How does an antibody grip a surface that is already comfortable in water? This site, spread over strands and loops, was rich in serines, threonines and charged residues, with only scattered hydrophobic side chains. Any polar group a binder buried there had to be compensated for the water it lost.

Our target was beta-D-glucoside glucohydrolase from Litorilituus lipolyticus, or possibly one domain of it: MLSLAYHFTIGNATLLHCTFKLSHKELSAGEDLFVELTIKNTGKVAGAEVVQLYLNDTTSSVERPLKELKAFEKVWLSPGESKQVTLKLNTRDLSFWDVKQNNWLAEKGEFTVLVGNSSDNIMLSETFTYN

We began with the heavy and light variable domains of an antibody: VH: QVQLQESGAELVRPGASVKLSCKASGYTSTASYFNWVKQRPGQGLEWIGNIRPSDDKINYNQKFKDKATLTVDKSSNTAYIQLSSPTSEDSAVYYCTRIYPATPYWGQGTTLTVSA VL: DIQLTQSPALMSASPGEKVTMTCSASSSVNGFYWYQQKPRSSPKPWIYLANLLVSGVPARFSGSGSGTSYSLTISSMEAEDAATYYCQQQRKLRLTFGGGTKLELK

The two are predicted to dock like this:
Amino acid sequence: MLSLAYHFTIGNATLLHCTFKLSHKELSAGEDLFVELTIKNTGKVAGAEVVQLYLNDTTSSVERPLKELKAFEKVWLSPGESKQVTLKLNTRDLSFWDVKQNNWLAEKGEFTVLVGNSSDNIMLSETFTYN
Amino acid sequence: QVQLQESGAELVRPGASVKLSCKASGYTSTASYFNWVKQRPGQGLEWIGNIRPSDDKINYNQKFKDKATLTVDKSSNTAYIQLSSPTSEDSAVYYCTRIYPATPYWGQGTTLTVSA
Amino acid sequence: DIQLTQSPALMSASPGEKVTMTCSASSSVNGFYWYQQKPRSSPKPWIYLANLLVSGVPARFSGSGSGTSYSLTISSMEAEDAATYYCQQQRKLRLTFGGGTKLELK
């Protein structure tokens, strides 16, 4: 799959080529979605950032937050260093508690993956379809 | 390139049923809803309803449930809205919209004029 | 369903002024968007998911908010920003639009 390159700043460090790749454009029940990021510190100062992955289920039949935190990873990068970060979403991560069925439910539809360093600072997004 | 191409302007007499179309290209997913939106001259935006091609699931704004009928042809990725018994109140621009990939896309709009 | 109330209905600003308009929802939402519309044109997506700028939207625009309270801000008004702005929500597969805020150049 073709990677997209984005430029954003983590903390006080300048960055960066970041490739953002989803393992699936269409995800079936029982499959996990992998979100790959390659992050490079192009600045002169080493630093740490917490990469956070949020999910939006715009087509939900029930009330769900605009941004649900589902994964995170803290990365430390020296100047010039690149690291690959892989985050995973499973079926439970897509699910909400369905009171009528007294069970978790992942509804078919489109989901948006949002990546940033806080819910107020989202820099990358992509959409996938859950079937 | 993702596009929503709506049918051309229509001029109809009151009571003459009319059907407008919206063809999606550049994105073939059947899991994304087609939404229809009405805007009368000088007025705001009103959501009419939506339809999902994969299973024909339809949601209507209650205001339009007896006026509009939504259908979709998934093989051509084309959505339709049929307006029953049009009156002058139905004269408006009708838009279709979908989300691609994370932002909505809008058609150019179809102007419907219902002559008195 | 969800009612969206935009305030103010009409406002004006001089070039360089900071502009803020608001949109209140009667309950929380699954998706939230802003549109810019100029006369004789279709609405243009402007901000999605409350605070993400659509490609090509000038950086002087920003969005904020969560839950039931949302705002659109222009850090420094320009003449081309004169337009009507609509908010839109999606919840439980249903959409509603706000009544609009008309922004005029003073």
């Amino acid at each position: 799959m073709l990677s997209l390159a984005y430029h954003f700043t983590i903390g006080n460090a300048t960055l960066l080529h970041c490739t953002f790749k989803l393992s699936h454009k269409e995800l079936s029940a029982g499959e996990d979605l992998f979100v790959e990021l390659t992050i490079k510190n192009t600045g002169k100062v080493a630093g740490a950032e917490v990469v956070q992955l949020y999910l939006n289920d715009t087509t939900s039949s029930v009330e769900r937050p605009l941004k649900e935190l589902k994964a995170f990873e803290k990365v430390w990068l020296s100047p010039g260093e690149s690291k690959q970060v892989t985050l995973k979403l499973n079926t439970r991560d897509l699910s909400f508690w369905d009171v009528k069925q007294n069970n978790w439910l992942a509804e078919k539809g489109e989901f948006t993956v949002l990546v940033g360093n806080s819910s107020d600072n989202i820099m990358l997004s992509e959409t996938f379809t859950y079937n | 390139q993702v596009q929503l191409q709506e049918s051309g302007a229509e001029l109809v007499r009151p009571g003459a049923s009319v059907k407008l179309s919206c063809k999606a290209s550049g994105y073939t997913s059947t899991a994304s809803y087609f939404n229809w939106v009405k805007q009368r001259p000088g007025q705001g935006l009103e959501w009419i309803g939506n339809i999902r091609p994969s299973d024909d699931k339809i949601n209507y704004n209650q205001k339009f449930k007896d006026k509009a009928t939504l259908t979709v042809d998934k093989s051509s990725n084309t959505a339709y809205i049929q307006l029953s018994s049009p009156t002058s109140e139905d004269s408006a621009v009708y838009y279709c919209t979908r989300i691609y990939p994370a932002t909505p896309y809008w058609g150019q709009g179809t102007t419907l004029t219902v002559s008195a | 369903d969800i009612q969206l109330t935009q305030s103010p209905a009409l406002m004006s600003a001089s070039p360089g002024e900071k502009v803020t308009m608001t949109c209140s929802a009667s309950s929380s939402v699954n998706g939230f968007y802003w549109y810019q519309q100029k006369p004789r044109s279709s609405p243009k997506p402007w901000i999605y998911l409350a605070n993400l700028l659509v490609s090509g939207v000038p950086a002087r625009f920003s969005g904020s908010g969560s839950g039931t309270s949302y705002s659109l801000t222009i850090s420094s008004m320009e003449a081309e920003d004169a337009a009507t702005y609509y908010c839109q929500q999606q919840r439980k597969l249903r959409l509603t639009f706000g009544g609009g805020t008309k922004l005029e150049l003073k």

Residues were numbered sequentially along each chain, without an antibody numbering scheme. All the structures were models, and every effect on binding was a computed estimate that no experiment has checked. Each step was built on the baseline, the best design up to that point.

We opened with heavy A102L, and predicted binding was weaker. The alanine, in CDR-H3, had only grazed target T112, S125 and T127. With leucine there was no reliable pose to inspect, so crowding against those strands was only a guess. The alanine stayed.

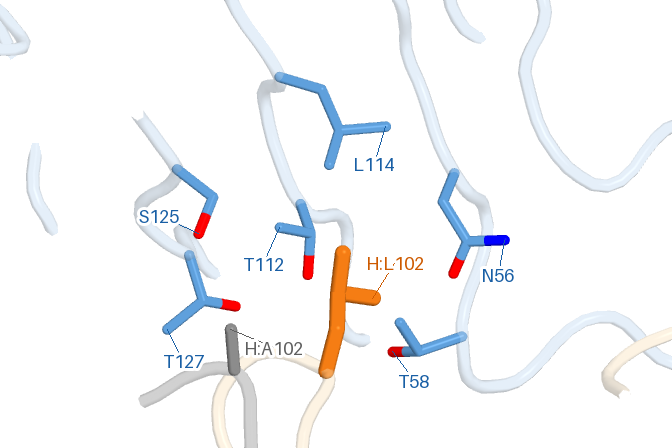
Heavy A102L near target T112, S125 and T127, with the old side chain in gray, the new one in orange and target residues in blue. Each close-up shows one of several predicted models, with close polar atoms joined by dashes; the text goes by what most predictions agree on, which may be fewer bonds.

Light L49F, in CDR-L2, was predicted to diminish binding. The leucine had rested against target N56 and L114 while its backbone hydrogen-bonded to target K67. The phenylalanine variant could not be placed with confidence, perhaps because a rigid ring fitted poorly where a branched chain had sat. We kept leucine.

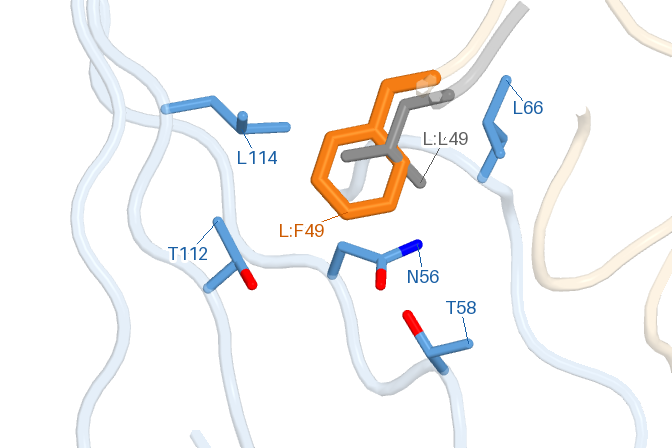
Light L49F among target N56, T58, L66, T112 and L114.

Next came heavy A31L, which made predicted binding much stronger. This CDR-H1 alanine had scarcely reached target T129, whereas leucine lay against target G109. Glycine leaves its backbone exposed, and a longer nonpolar chain could plausibly cover it. Light L49 also gained packing on target T112, and light L93 on target S61. This became the baseline.

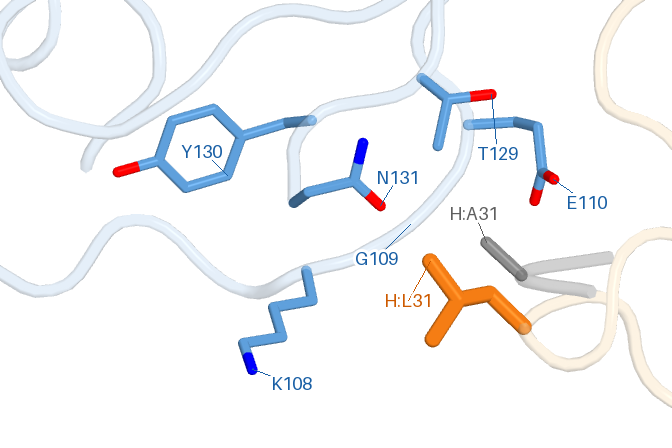
Heavy A31L beside target K108, G109, E110 and T129.

With heavy Y100I + light F32M, predicted binding was sharply reduced. The tyrosine had brushed target T127, and isoleucine found no lasting contact. The phenylalanine had packed against target L66, which methionine hardly reached, and light L93 came away from target S60 and S61. Either ring might have been supporting its loop, but we could not separate their effects. Both were retained.

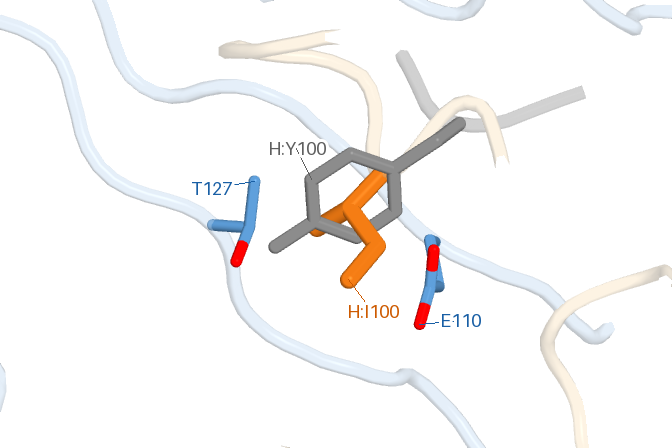
Heavy Y100I with target E110 and T127.

Light A50N + light N51D was predicted to be very harmful. In CDR-L2, the alanine had sat at the edge of target L66 and K67, and the asparagine had hydrogen-bonded to the backbone of target S119 and D120. The variant gave no trustworthy pose. Aspartate lacks the amide's hydrogen-bond donor and may have been repelled by target D120, although the bulkier residue at light 50 could also have mattered. The baseline stood.

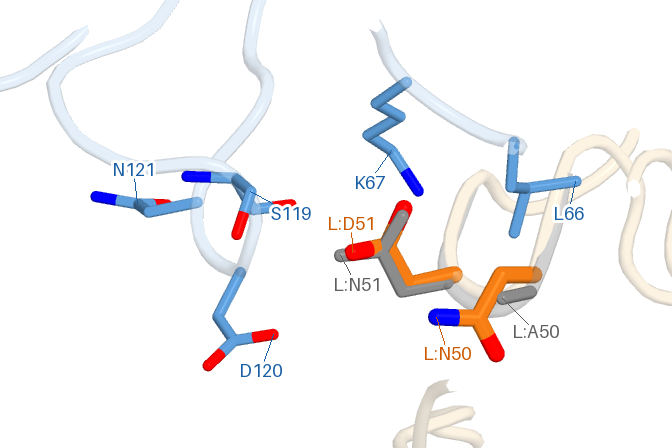
Light A50N + light N51D, laid onto the earlier design's pose, near target L66, K67, S119 and D120.

Light Q90I, in CDR-L3, was predicted to boost binding. Glutamine had both packed on target T58 and hydrogen-bonded to its backbone, and isoleucine kept only the packing. Heavy A102 settled against target T112, while light F32 lost its packing on target L66 and light N51 its bond to target S119. Perhaps a nonpolar chain was cheaper to bury beside the threonine's methyl group. We carried isoleucine forward.

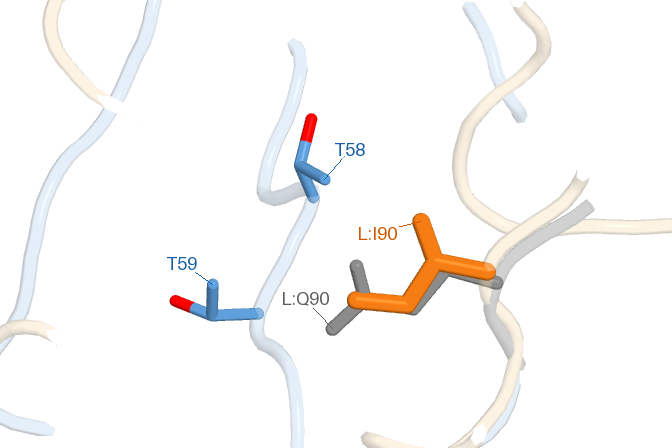
Light Q90I next to target T58 and T59.

Then we had light L49Y, with far weaker predicted binding. Tyrosine preserved the leucine's packing on target N56, T112 and L114 and added hydrogen bonds to target N56 and T112. However, the backbone bond to target K67 disappeared, and heavy I99 left target T58. Taken with phenylalanine, this suggested that the position accommodated aromatic rings badly, even one offering extra hydrogen bonds. Leucine remained.

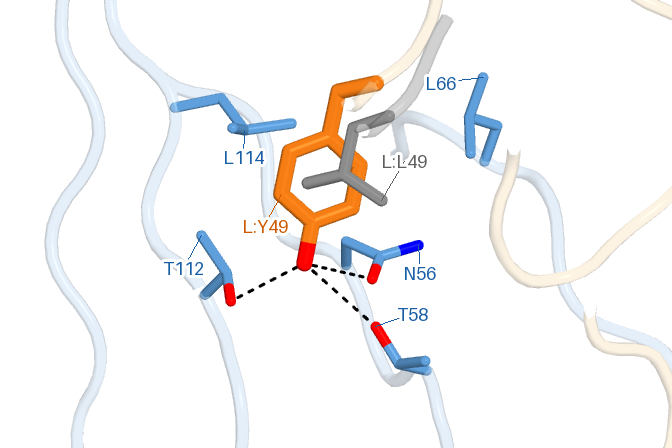
Light L49Y surrounded by target N56, T58, L66, T112 and L114.

Light I90K was predicted to diminish binding greatly. Lysine traded the packing on target T58 for a hydrogen bond to its backbone. Meanwhile, light N30 lost its bond to the backbone of target V62, light L49 its packing on target N56, and heavy I99 its packing on target T58. Glutamine and lysine had both bonded to that threonine, yet both trailed isoleucine, so a nonpolar residue seemed to suit the spot. We kept it.

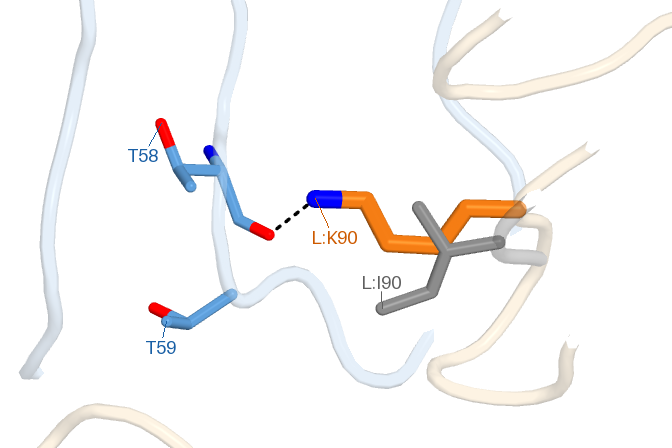
Light I90K alongside target T58 and T59.

Heavy L31I left predicted binding essentially unchanged. In this baseline, leucine touched target K108 and G109, while isoleucine held only the glycine. Heavy I99 again lost target T58, and light N51 its bond to target D120. Nonpolar bulk apparently mattered more than where the chain branched. With nothing gained, leucine stayed.

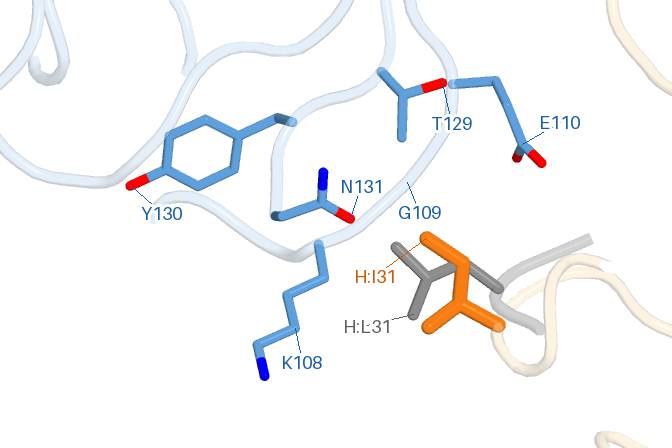
Heavy L31I by target K108, G109, E110 and T129.

For light F32Y + light Y48L, predicted binding was much weaker. The phenylalanine had been only just in reach of target L66, and the framework tyrosine had hydrogen-bonded to target S125, which leucine's side chain cannot do. Neither newcomer made a steady contact, and the antibody shifted. Heavy-chain bonds appeared to target T59, S60 and E110, but light N30 let go of target N56 and V62, and light L49 of target N56. Either replacement could have caused this, and neither was kept.

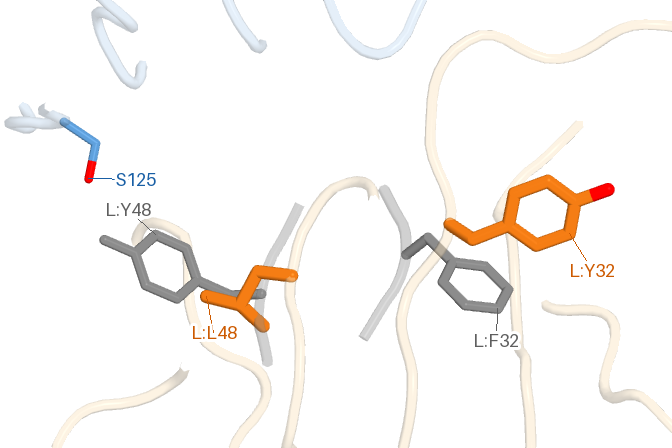
Light Y48L and light F32Y, shown with target S125.

Heavy P101R + light G31S improved predicted binding. The proline had packed on target T127. Arginine instead formed a salt bridge with target E126, and the backbones of heavy R101 and A102 hydrogen-bonded to target E110. A positive side chain was a natural match for this acidic patch, and removing proline also freed a backbone NH. In CDR-L1, glycine had skimmed target L66, whereas serine packed on target T58. Light L49 exchanged target L114 for L66, light Y48 lost its bond to target S125, and heavy I99 left target T58. The pair shared the credit and entered the baseline together.

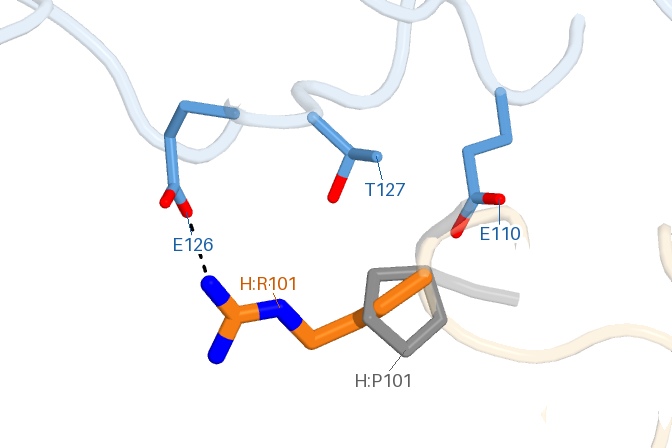
Heavy P101R with target E110, E126 and T127.

Light L49I was predicted to be harmless, though no better. Isoleucine kept the packing on target N56, L66 and T112 and extended it to target K67 and L114, but lacked the backbone bond to target K67. That bond was therefore probably not essential, which pointed again to ring shape as the trouble with the aromatics. We stayed with leucine.

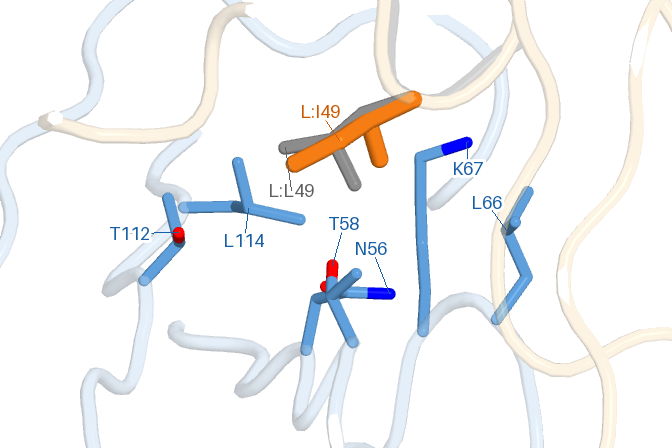
Light L49I amid target N56, L66, K67, T112 and L114.

After light S28G, predicted binding was greatly reduced. Both residues made only glancing contact with target E63, so the local contacts did not explain it. Farther off, heavy R101 and A102 lost their bonds to target E110 and light S31 left target T58, although other heavy-chain contacts formed. Glycine may have made CDR-L1 too flexible. Serine was retained.

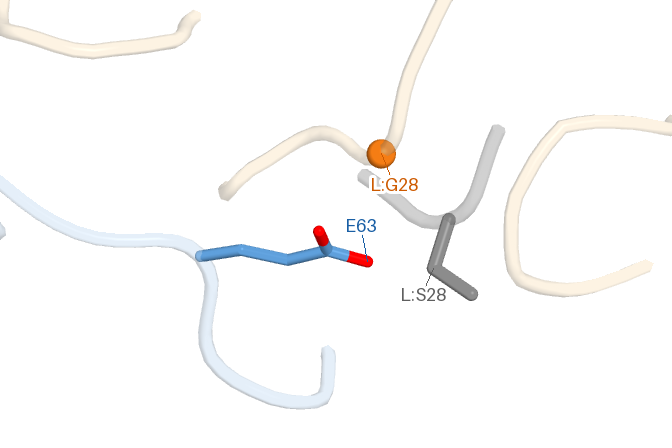
Light S28G near target E63.

Heavy R101P + light I90K was predicted to be strongly harmful. Proline packed on target S125 and made a backbone bond to target T127, giving up the salt bridge to target E126 and the bond to target E110. At light 90, isoleucine and lysine alike barely met target T58, and lysine also brushed target E110. The pose moved, taking light S31 off target T58 and light L49 off target L66. Since lysine had been unfavorable alone, this did not isolate the arginine's value, and the baseline held.

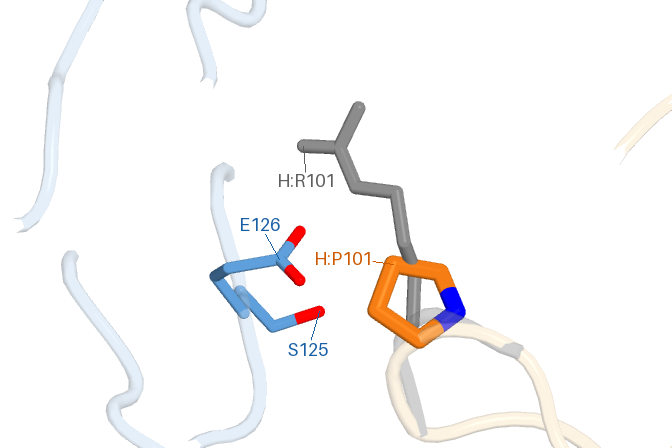
Heavy R101P near target S125 and E126, with the old binder laid onto the new pose.

The best design thus carried heavy A31L + heavy P101R + light G31S + light Q90I, with a confidently modeled interface and much stronger predicted binding than the start: VH: QVQLQESGAELVRPGASVKLSCKASGYTSTLSYFNWVKQRPGQGLEWIGNIRPSDDKINYNQKFKDKATLTVDKSSNTAYIQLSSPTSEDSAVYYCTRIYRATPYWGQGTTLTVSA VL: DIQLTQSPALMSASPGEKVTMTCSASSSVNSFYWYQQKPRSSPKPWIYLANLLVSGVPARFSGSGSGTSYSLTISSMEAEDAATYYCQQIRKLRLTFGGGTKLELK

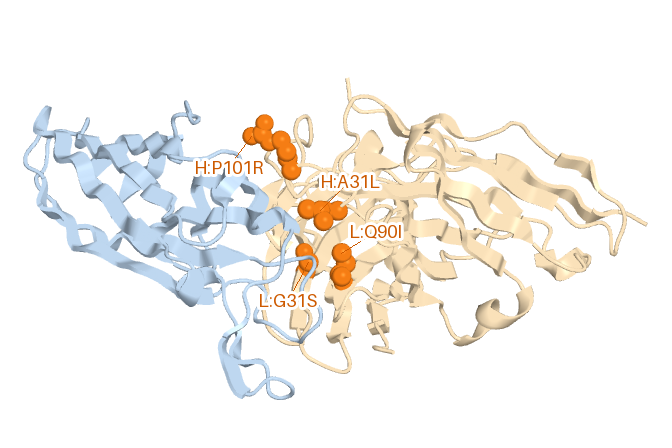
The whole final complex, with the target in pale blue, the binder in pale orange and the side chains that differ from the start as orange spheres.

So what did this target want? The predictions favored branched nonpolar side chains at heavy 31, by target K108 and G109, and at light 49, against target N56, L66 and T112. They also favored isoleucine at light 90, near target T58, although its final contact was slight. Arginines at heavy 101 and light 91 paired with target E126 and E63, with the heavy arginine adopted only alongside light S31.

Around these, light N30 and N51 bonded to target N56, V62 and D120, light L52 covered target I122, and light K92 and L93 lay along target T59 to V62. Most of these were never varied alone.

The predictions argued against aromatics at light 49, lysine at light 90, glycine at light 28 and leucine at heavy 102. Even on this polar surface, they often favored a well-fitting side chain over an extra hydrogen bond.